Engineer: The target is steroid delta-isomerase from Actinomycetes.

Target sequence: MTVTREQVLAVVQSYCDLLTSGTAAQIADLYADDATVEDPLGADVLKGREAIQGFYATIEPLDRHGELKLVRATNNEAAFNFELTIKHANGGMVIAPIDVMTFDDNGKITSMRAFWTQDDIKQL

Starting nanobody, numbered sequentially along the chain: EVQLVESGGGLVQPGRSLTLSCAASGFSISDAVMGWYRQAPGKQRELVAAIHESRTRYADSVKGRFTISRDNAKNSIYLQMNSLRPEDTALYYCAALRLENLVPYWGQGTQVTVSS

The two are predicted to dock like this:
Amino acid sequence: MTVTREQVLAVVQSYCDLLTSGTAAQIADLYADDATVEDPLGADVLKGREAIQGFYATIEPLDRHGELKLVRATNNEAAFNFELTIKHANGGMVIAPIDVMTFDDNGKITSMRAFWTQDDIKQL
Amino acid sequence: EVQLVESGGGLVQPGRSLTLSCAASGFSISDAVMGWYRQAPGKQRELVAAIHESRTRYADSVKGRFTISRDNAKNSIYLQMNSLRPEDTALYYCAALRLENLVPYWGQGTQVTVSS
């Protein structure tokens, strides 16, 4: 079975939706068991379920909203821009990364590389 | 350099209480979302409690039994664990997500074992 572009687009949308209200386990379920995450580029590469789920667990308590802005995909790769809004009592921030993902034949994410720096964070 | 140092773990009987402490250095805890996480053998690390500003958040499994608090003057957070159960046995980690750069930091953990 070969992953389709439509399946890849659906996973990207699901990822962004889960950034709003998903648990770390739900986000990690999108990834293959031996997948990698580099977020941002230059950070230590996280490999495997334990590391990836631990990473997303740190954002789980945030008041957050994820919104997909633009996506381009092939059958097995996608690049997309999204906004993650993090709110607190008297303000918040918006980070707007570009992510690049690769996918296996089952539509699981096999790698994710996030392009952003501090200059891509807007304080509200 | 950022450091998080946990203390207060140990062996306790079911129904008893423990207080965990986490001392932070290299940043102000008021600039971060601070949290307690735990990992039992064979399980994934899970959120136990988090605090940011006046907001607290708890895992359902610990609501009503555990209380997170902070002391900005000591740059420390605490976890008061009451009515402990064997399923609370885990390595407990302090974590910080610094909001200026969204970089997570972890302590080395303190073991809590609840057993007769």

Analyst: All structures and outcomes here are computed predictions rather than measurements, and real binding may differ.

Engineer: What does L102->W in the nanobody's CDR3 do?

Analyst: It ranks worse, so the starting design remains the incumbent. L102 lies against the target's I86, M93 and I95, and tryptophan extends that reach to I59, L62, L84 and W116. Elsewhere, binder R57 leaves target P61, and binder L99 replaces L97 against target L62. Those rearrangements may cost more than the larger ring gains.

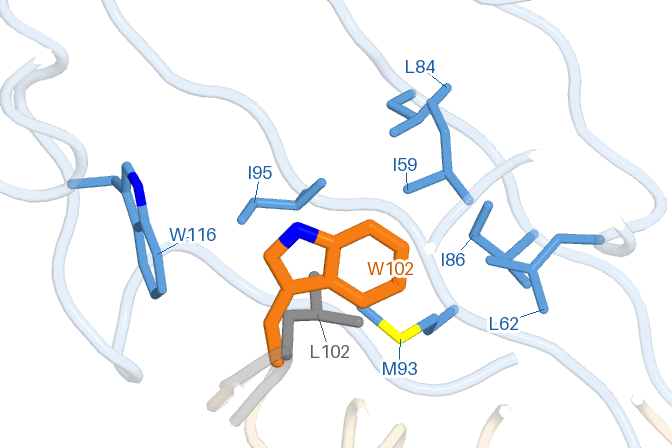
L102->W, with the old side chain gray, the new one orange and target residues blue, including I86, M93 and W116. Dashes in these pictures mark polar contacts in a single prediction; the text follows the consensus of the predictions, so the two can differ.

Engineer: And L102->W + P104->R, both in CDR3?

Analyst: Computed binding goes up, and this candidate becomes the incumbent. P104 simply rests on target T58, whereas arginine hydrogen bonds to T58 and to the backbone of target F55, and also lies against F55. W102 covers the same hydrophobic patch as before. The pose shifts, moving binder H52 from target H88 to P61 and L62, and letting binder D31 hydrogen bond to target N90. Since tryptophan alone is unfavorable, adding arginine makes the difference, plausibly by anchoring the loop to the target helix.

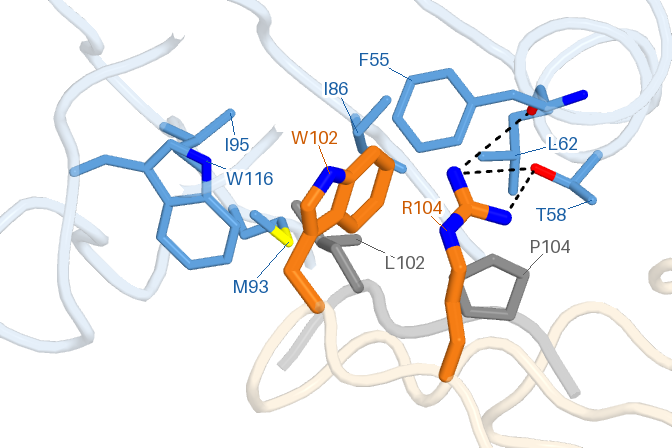
L102->W + P104->R with target F55, T58, I86, M93 and W116.

Engineer: What about R55->G in CDR2 with a return to leucine, so R55->G + W102->L?

Analyst: The pair is predicted to be neutral, and the incumbent stays. Glycine keeps only a trace of R55's contact with target P61, and leucine reaches just M93 and I95 of the target's hydrophobic patch. New hydrogen bonds from binder Q44 and S54 to the backbones of target K47 and P61 may compensate. In this combination, at least, tryptophan is dispensable.

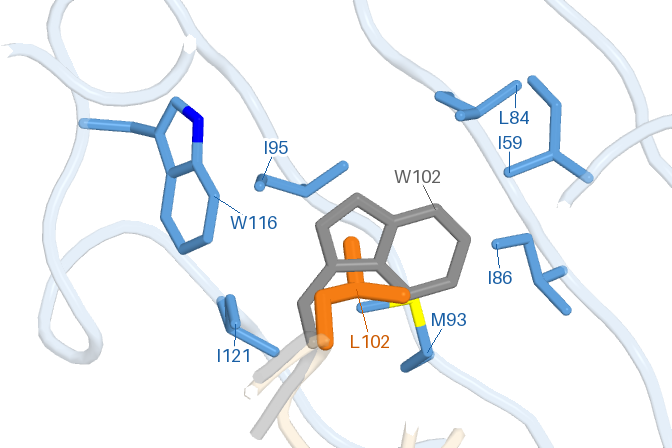
W102->L among target I59, L84, I86, M93, I95 and W116.

Engineer: How does H52->Y in CDR2 fare?

Analyst: It ranks higher and is carried forward. Both rings sit against target P61 and L62, and binder D31 loses its hydrogen bond to target N90, so the contacts do not explain the gain. The larger tyrosine ring may simply suit that nonpolar surface better.

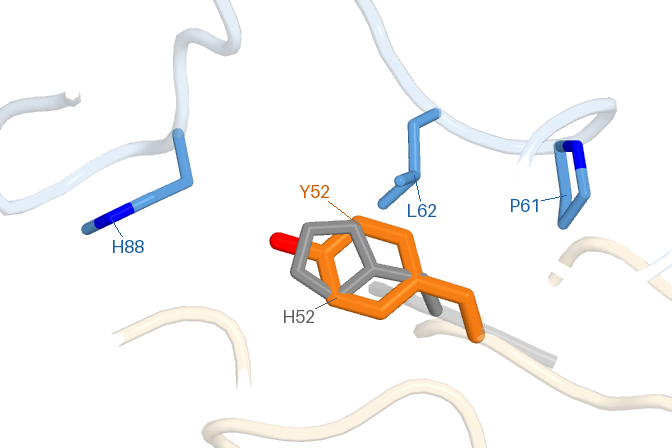
H52->Y beside target P61, L62 and H88.

Engineer: What happens with L97->T in CDR3?

Analyst: Computed binding goes down sharply, so leucine stays. L97 only grazes target T58 and I59. Threonine makes firmer contact with T58, but binder W102 loses target L84 and I95, and binder E46 leaves target E50. I infer that leucine helps shape CDR3 in a way a small, polar, branched residue cannot. A residue can matter while making little direct contact.

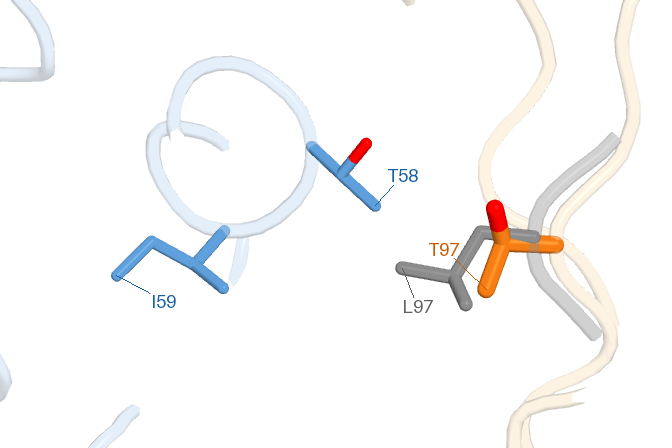
L97->T near target T58 and I59.

Engineer: And W102->Y + R104->Q?

Analyst: That candidate ranks far lower and is dropped. Tyrosine retains much of the hydrophobic patch but misses target L62 and L84. Glutamine, shorter than arginine and uncharged, gives up the hydrogen bonds to target F55 and T58 and merely brushes T58. Both sites lose contact together, so the cost cannot be assigned to either alone.

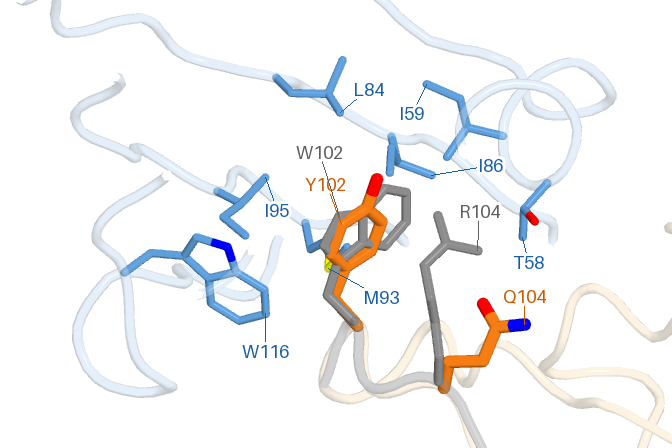
W102->Y + R104->Q with target T58, I59, L84, I86 and W116.

Engineer: What is the prediction for R57->E + L97->F?

Analyst: It is predicted to be strongly deleterious, and neither mutation is kept. In the incumbent, R57 of CDR2 forms a salt bridge with target E60. Glutamate puts a negative charge beside that carboxylate, a likely source of repulsion. Phenylalanine presses more fully against target T58 and I59 than leucine does, but its own effect cannot be separated from the charge reversal.

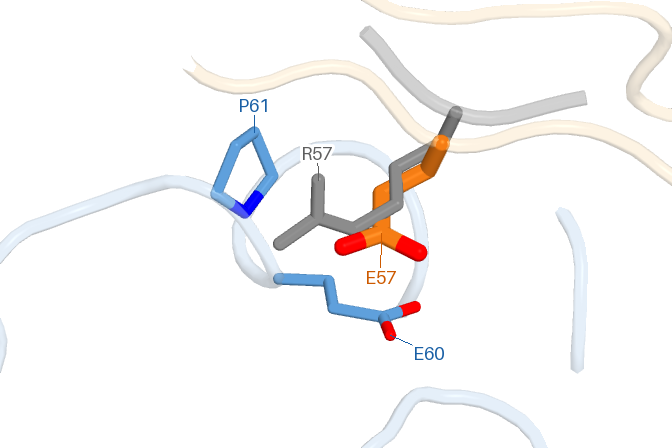
R57->E next to target E60 and P61.

Engineer: How about R55->Y + R104->Q?

Analyst: It ranks worse, leaving the incumbent in place. Tyrosine trades R55's hydrogen bond to the backbone of target P61 for one to target E60, and lies against both residues. Q104 has no lasting contact with the target, and binder W102 slips away from target L84 and I95. The loss of the arginine anchor is a plausible cause, though the pair does not isolate it.

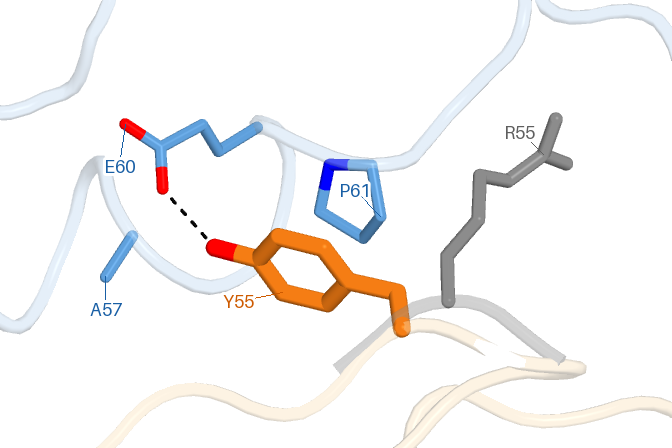
R55->Y alongside target A57, E60 and P61.

Engineer: What does N101->Q in CDR3 do?

Analyst: Computed binding goes down, and asparagine is retained. Either residue hydrogen bonds to target Q118 through its own backbone, so lengthening the side chain adds no contact. Binder E46 loses its touch on target E50, but the contacts offer no clear explanation.

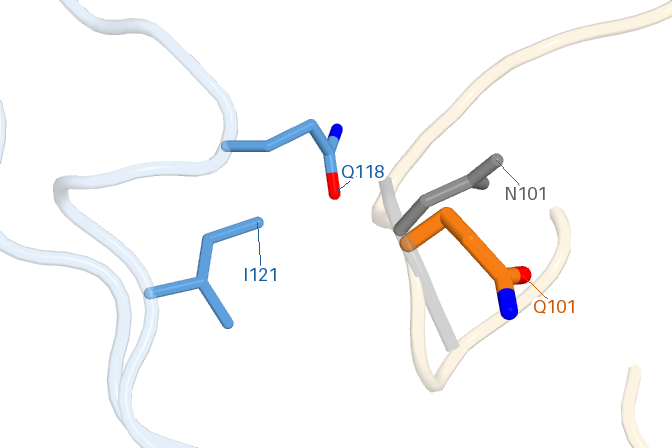
N101->Q near target Q118 and I121.

Engineer: And D31->E + R55->W, in CDR1 and CDR2?

Analyst: This pair is predicted to be beneficial and becomes the incumbent. D31 has no stable contact at this stage, and the longer glutamate just reaches target N90. Tryptophan gives up R55's hydrogen bond to the backbone of target P61 but spreads across E60 and P61. Binder R57 also gains contact with target A57, while binder E46 leaves target E50. A broad ring against proline is a reasonable source of the gain, although either mutation could contribute.

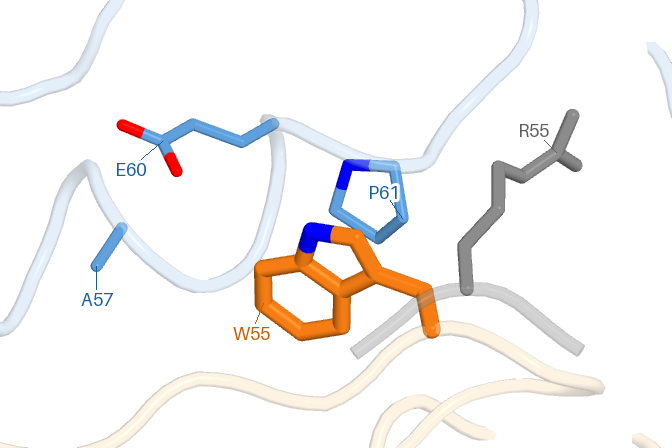
R55->W with target A57, E60 and P61.

Engineer: What comes of W55->Y + N101->F?

Analyst: It ranks much worse and is set aside. Tyrosine stays on target P61 and hydrogen bonds to E60, but loses tryptophan's broader contact with E60. Phenylalanine keeps the backbone hydrogen bond to target Q118 and adds nonpolar contact there. These modest changes do not account for so large a drop, and they show that added contacts need not improve predicted binding.

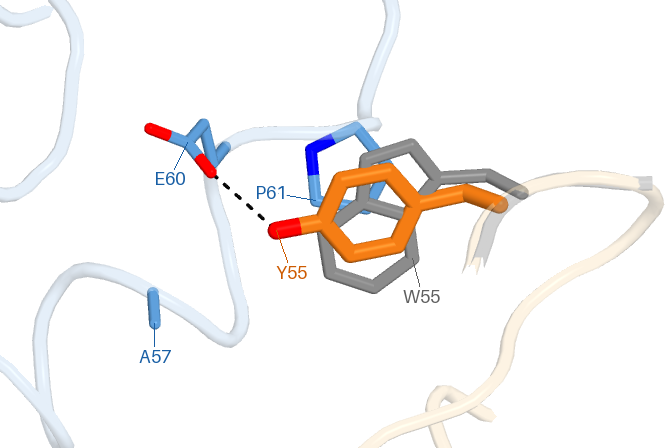
W55->Y beside target A57, E60 and P61.

Engineer: How does L99->G in CDR3 compare?

Analyst: It ranks lower, so L99 stays. Leucine lies against target L62 and H88, while glycine loses both and only skims target M93. Binder V33 and L97 pick up contacts with target P61 and T58, respectively, without making up the difference. Removing the side chain probably sacrifices hydrophobic burial and may also loosen the loop.

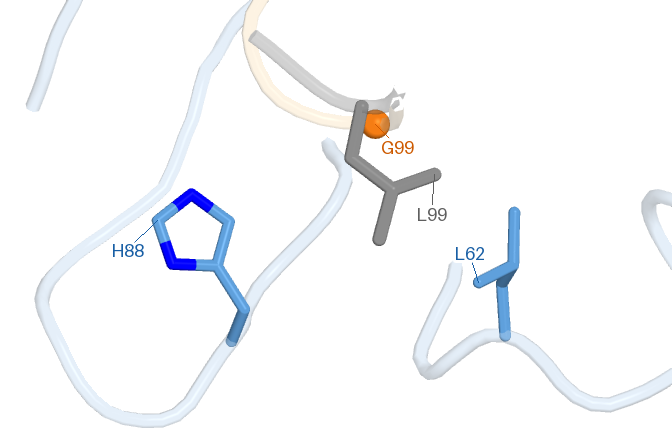
L99->G next to target L62 and H88.

Engineer: What about W55->M + W102->T?

Analyst: Computed binding goes down steeply, and both tryptophans are kept. Methionine holds target P61 but loses E60. Threonine touches only target M93, abandoning the rest of the patch that W102 covers. A small polar side chain seems poorly matched to that hydrophobic surface, though the mutation at 55 may share the cost.

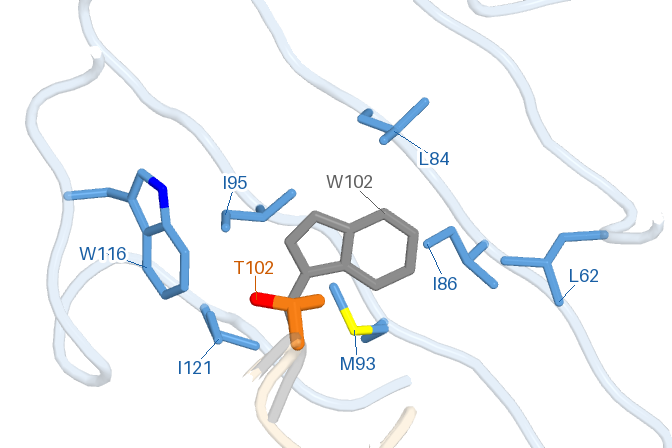
W102->T among target L62, L84, I86, M93, I95 and W116.

Engineer: And L99->P + R104->L?

Analyst: The candidate ranks far worse and is not carried forward. Proline keeps target L62 but loses H88, and it may constrain the CDR3 backbone. Leucine at 104 has no side-chain hydrogen bond donor and makes only glancing contact with target F55 and T58, where arginine bonds to both. Either change could be responsible.

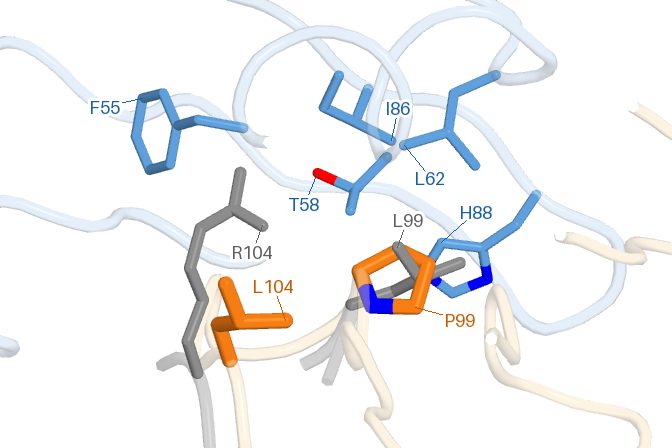
L99->P + R104->L with target F55, T58, L62 and H88.

Engineer: What does V33->Y in CDR1 do?

Analyst: It is predicted to be highly deleterious, so valine remains. V33 sits against target T58 and L62; tyrosine keeps T58 but exchanges L62 for P61. Meanwhile binder R104 loses its hydrogen bond to the backbone of target F55, and binder W102 loses target L84. The ring appears too bulky for this spot, disturbing the CDR3 contacts nearby.

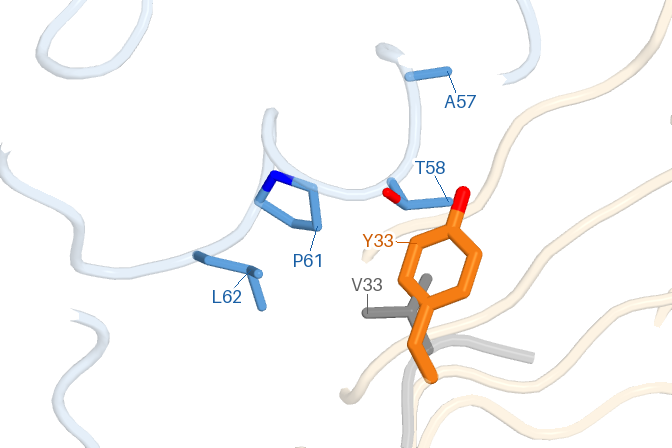
V33->Y near target A57, T58, P61 and L62.

Engineer: How does R104->D fare by itself?

Analyst: Computed binding goes down, and arginine stays. The short, negative aspartate finds no steady partner, so the interactions with target F55 and T58 disappear, and binder W102 loses target L84. Aspartate cannot donate a hydrogen bond to a backbone carbonyl as arginine can. This single mutation supports the idea that the site favors a long donor.

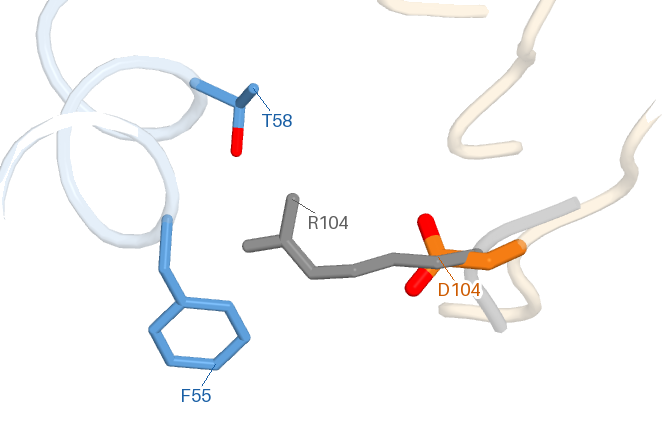
R104->D beside target F55 and T58.

Engineer: What about L97->D + N101->R?

Analyst: It ranks lower, and the incumbent is unchanged. Aspartate turns leucine's light touch on target T58 into a hydrogen bond. However, R101 loses the backbone hydrogen bond to target Q118 and only brushes Q118 and M93. Binder R104 also lets go of target F55, and binder V33 of target L62. The new bond seems not to repay the disruption around it.

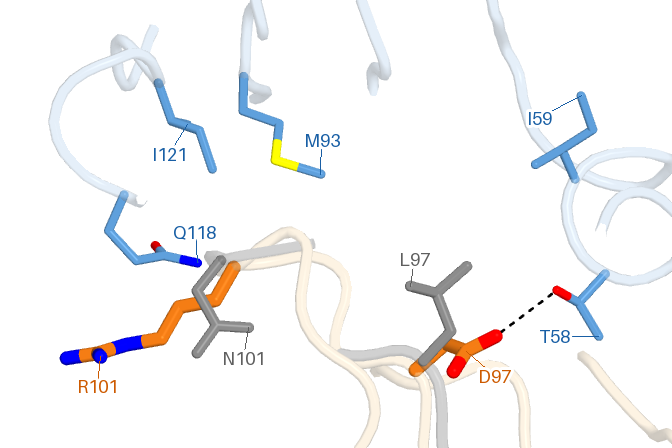
L97->D + N101->R with target T58, I59, M93 and Q118.

Engineer: Which design is best overall?

Analyst: The one carrying D31->E + H52->Y + R55->W + L102->W + P104->R. It ranks far higher than the start, and its interface is predicted with confidence.

Final sequence: EVQLVESGGGLVQPGRSLTLSCAASGFSISEAVMGWYRQAPGKQRELVAAIYESWTRYADSVKGRFTISRDNAKNSIYLQMNSLRPEDTALYYCAALRLENWVRYWGQGTQVTVSS

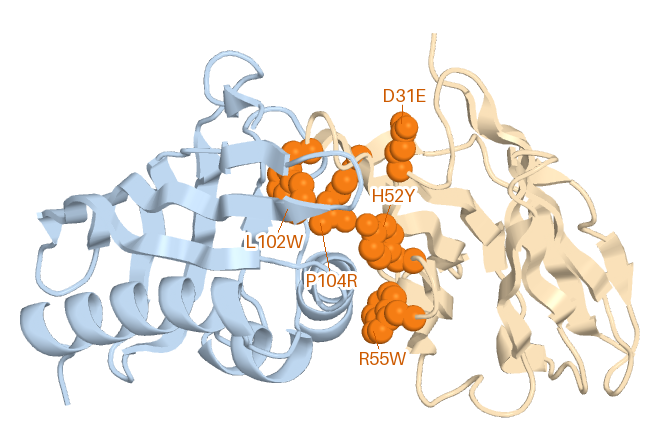
The final complex, with the target pale blue, the binder pale orange and side chains that differ from the start as orange spheres.

Engineer: So what does this target want from a binder?

Analyst: The predictions favor arginine at binder position 104, hydrogen bonding to target T58 and the backbone of F55. Beside it, they favor a hydrophobic residue at 102 for the patch around target I86, M93 and I95. Tryptophan covers that patch most fully, but it ranks lower when introduced alone, and leucine holds level when paired with G55.

Around target E60, P61 and L62, the favored arrangement has aromatic rings from binder Y52 and W55, with binder R57 supplying a positive charge for E60. The evidence for Y52 is direct, while W55 shares its credit with E31. In support, the predictions favor a compact valine at binder position 33, leucines at 97 and 99, and asparagine at 101, whose backbone bonds to target Q118.

They disfavor a bulky ring at 33, threonine at 97, glycine at 99 and replacing the arginine at 104. Paired mutations also argue against a negative charge at 57 and a small polar residue at 102. A new contact tends not to raise computed binding when it unseats binder W102 or R104.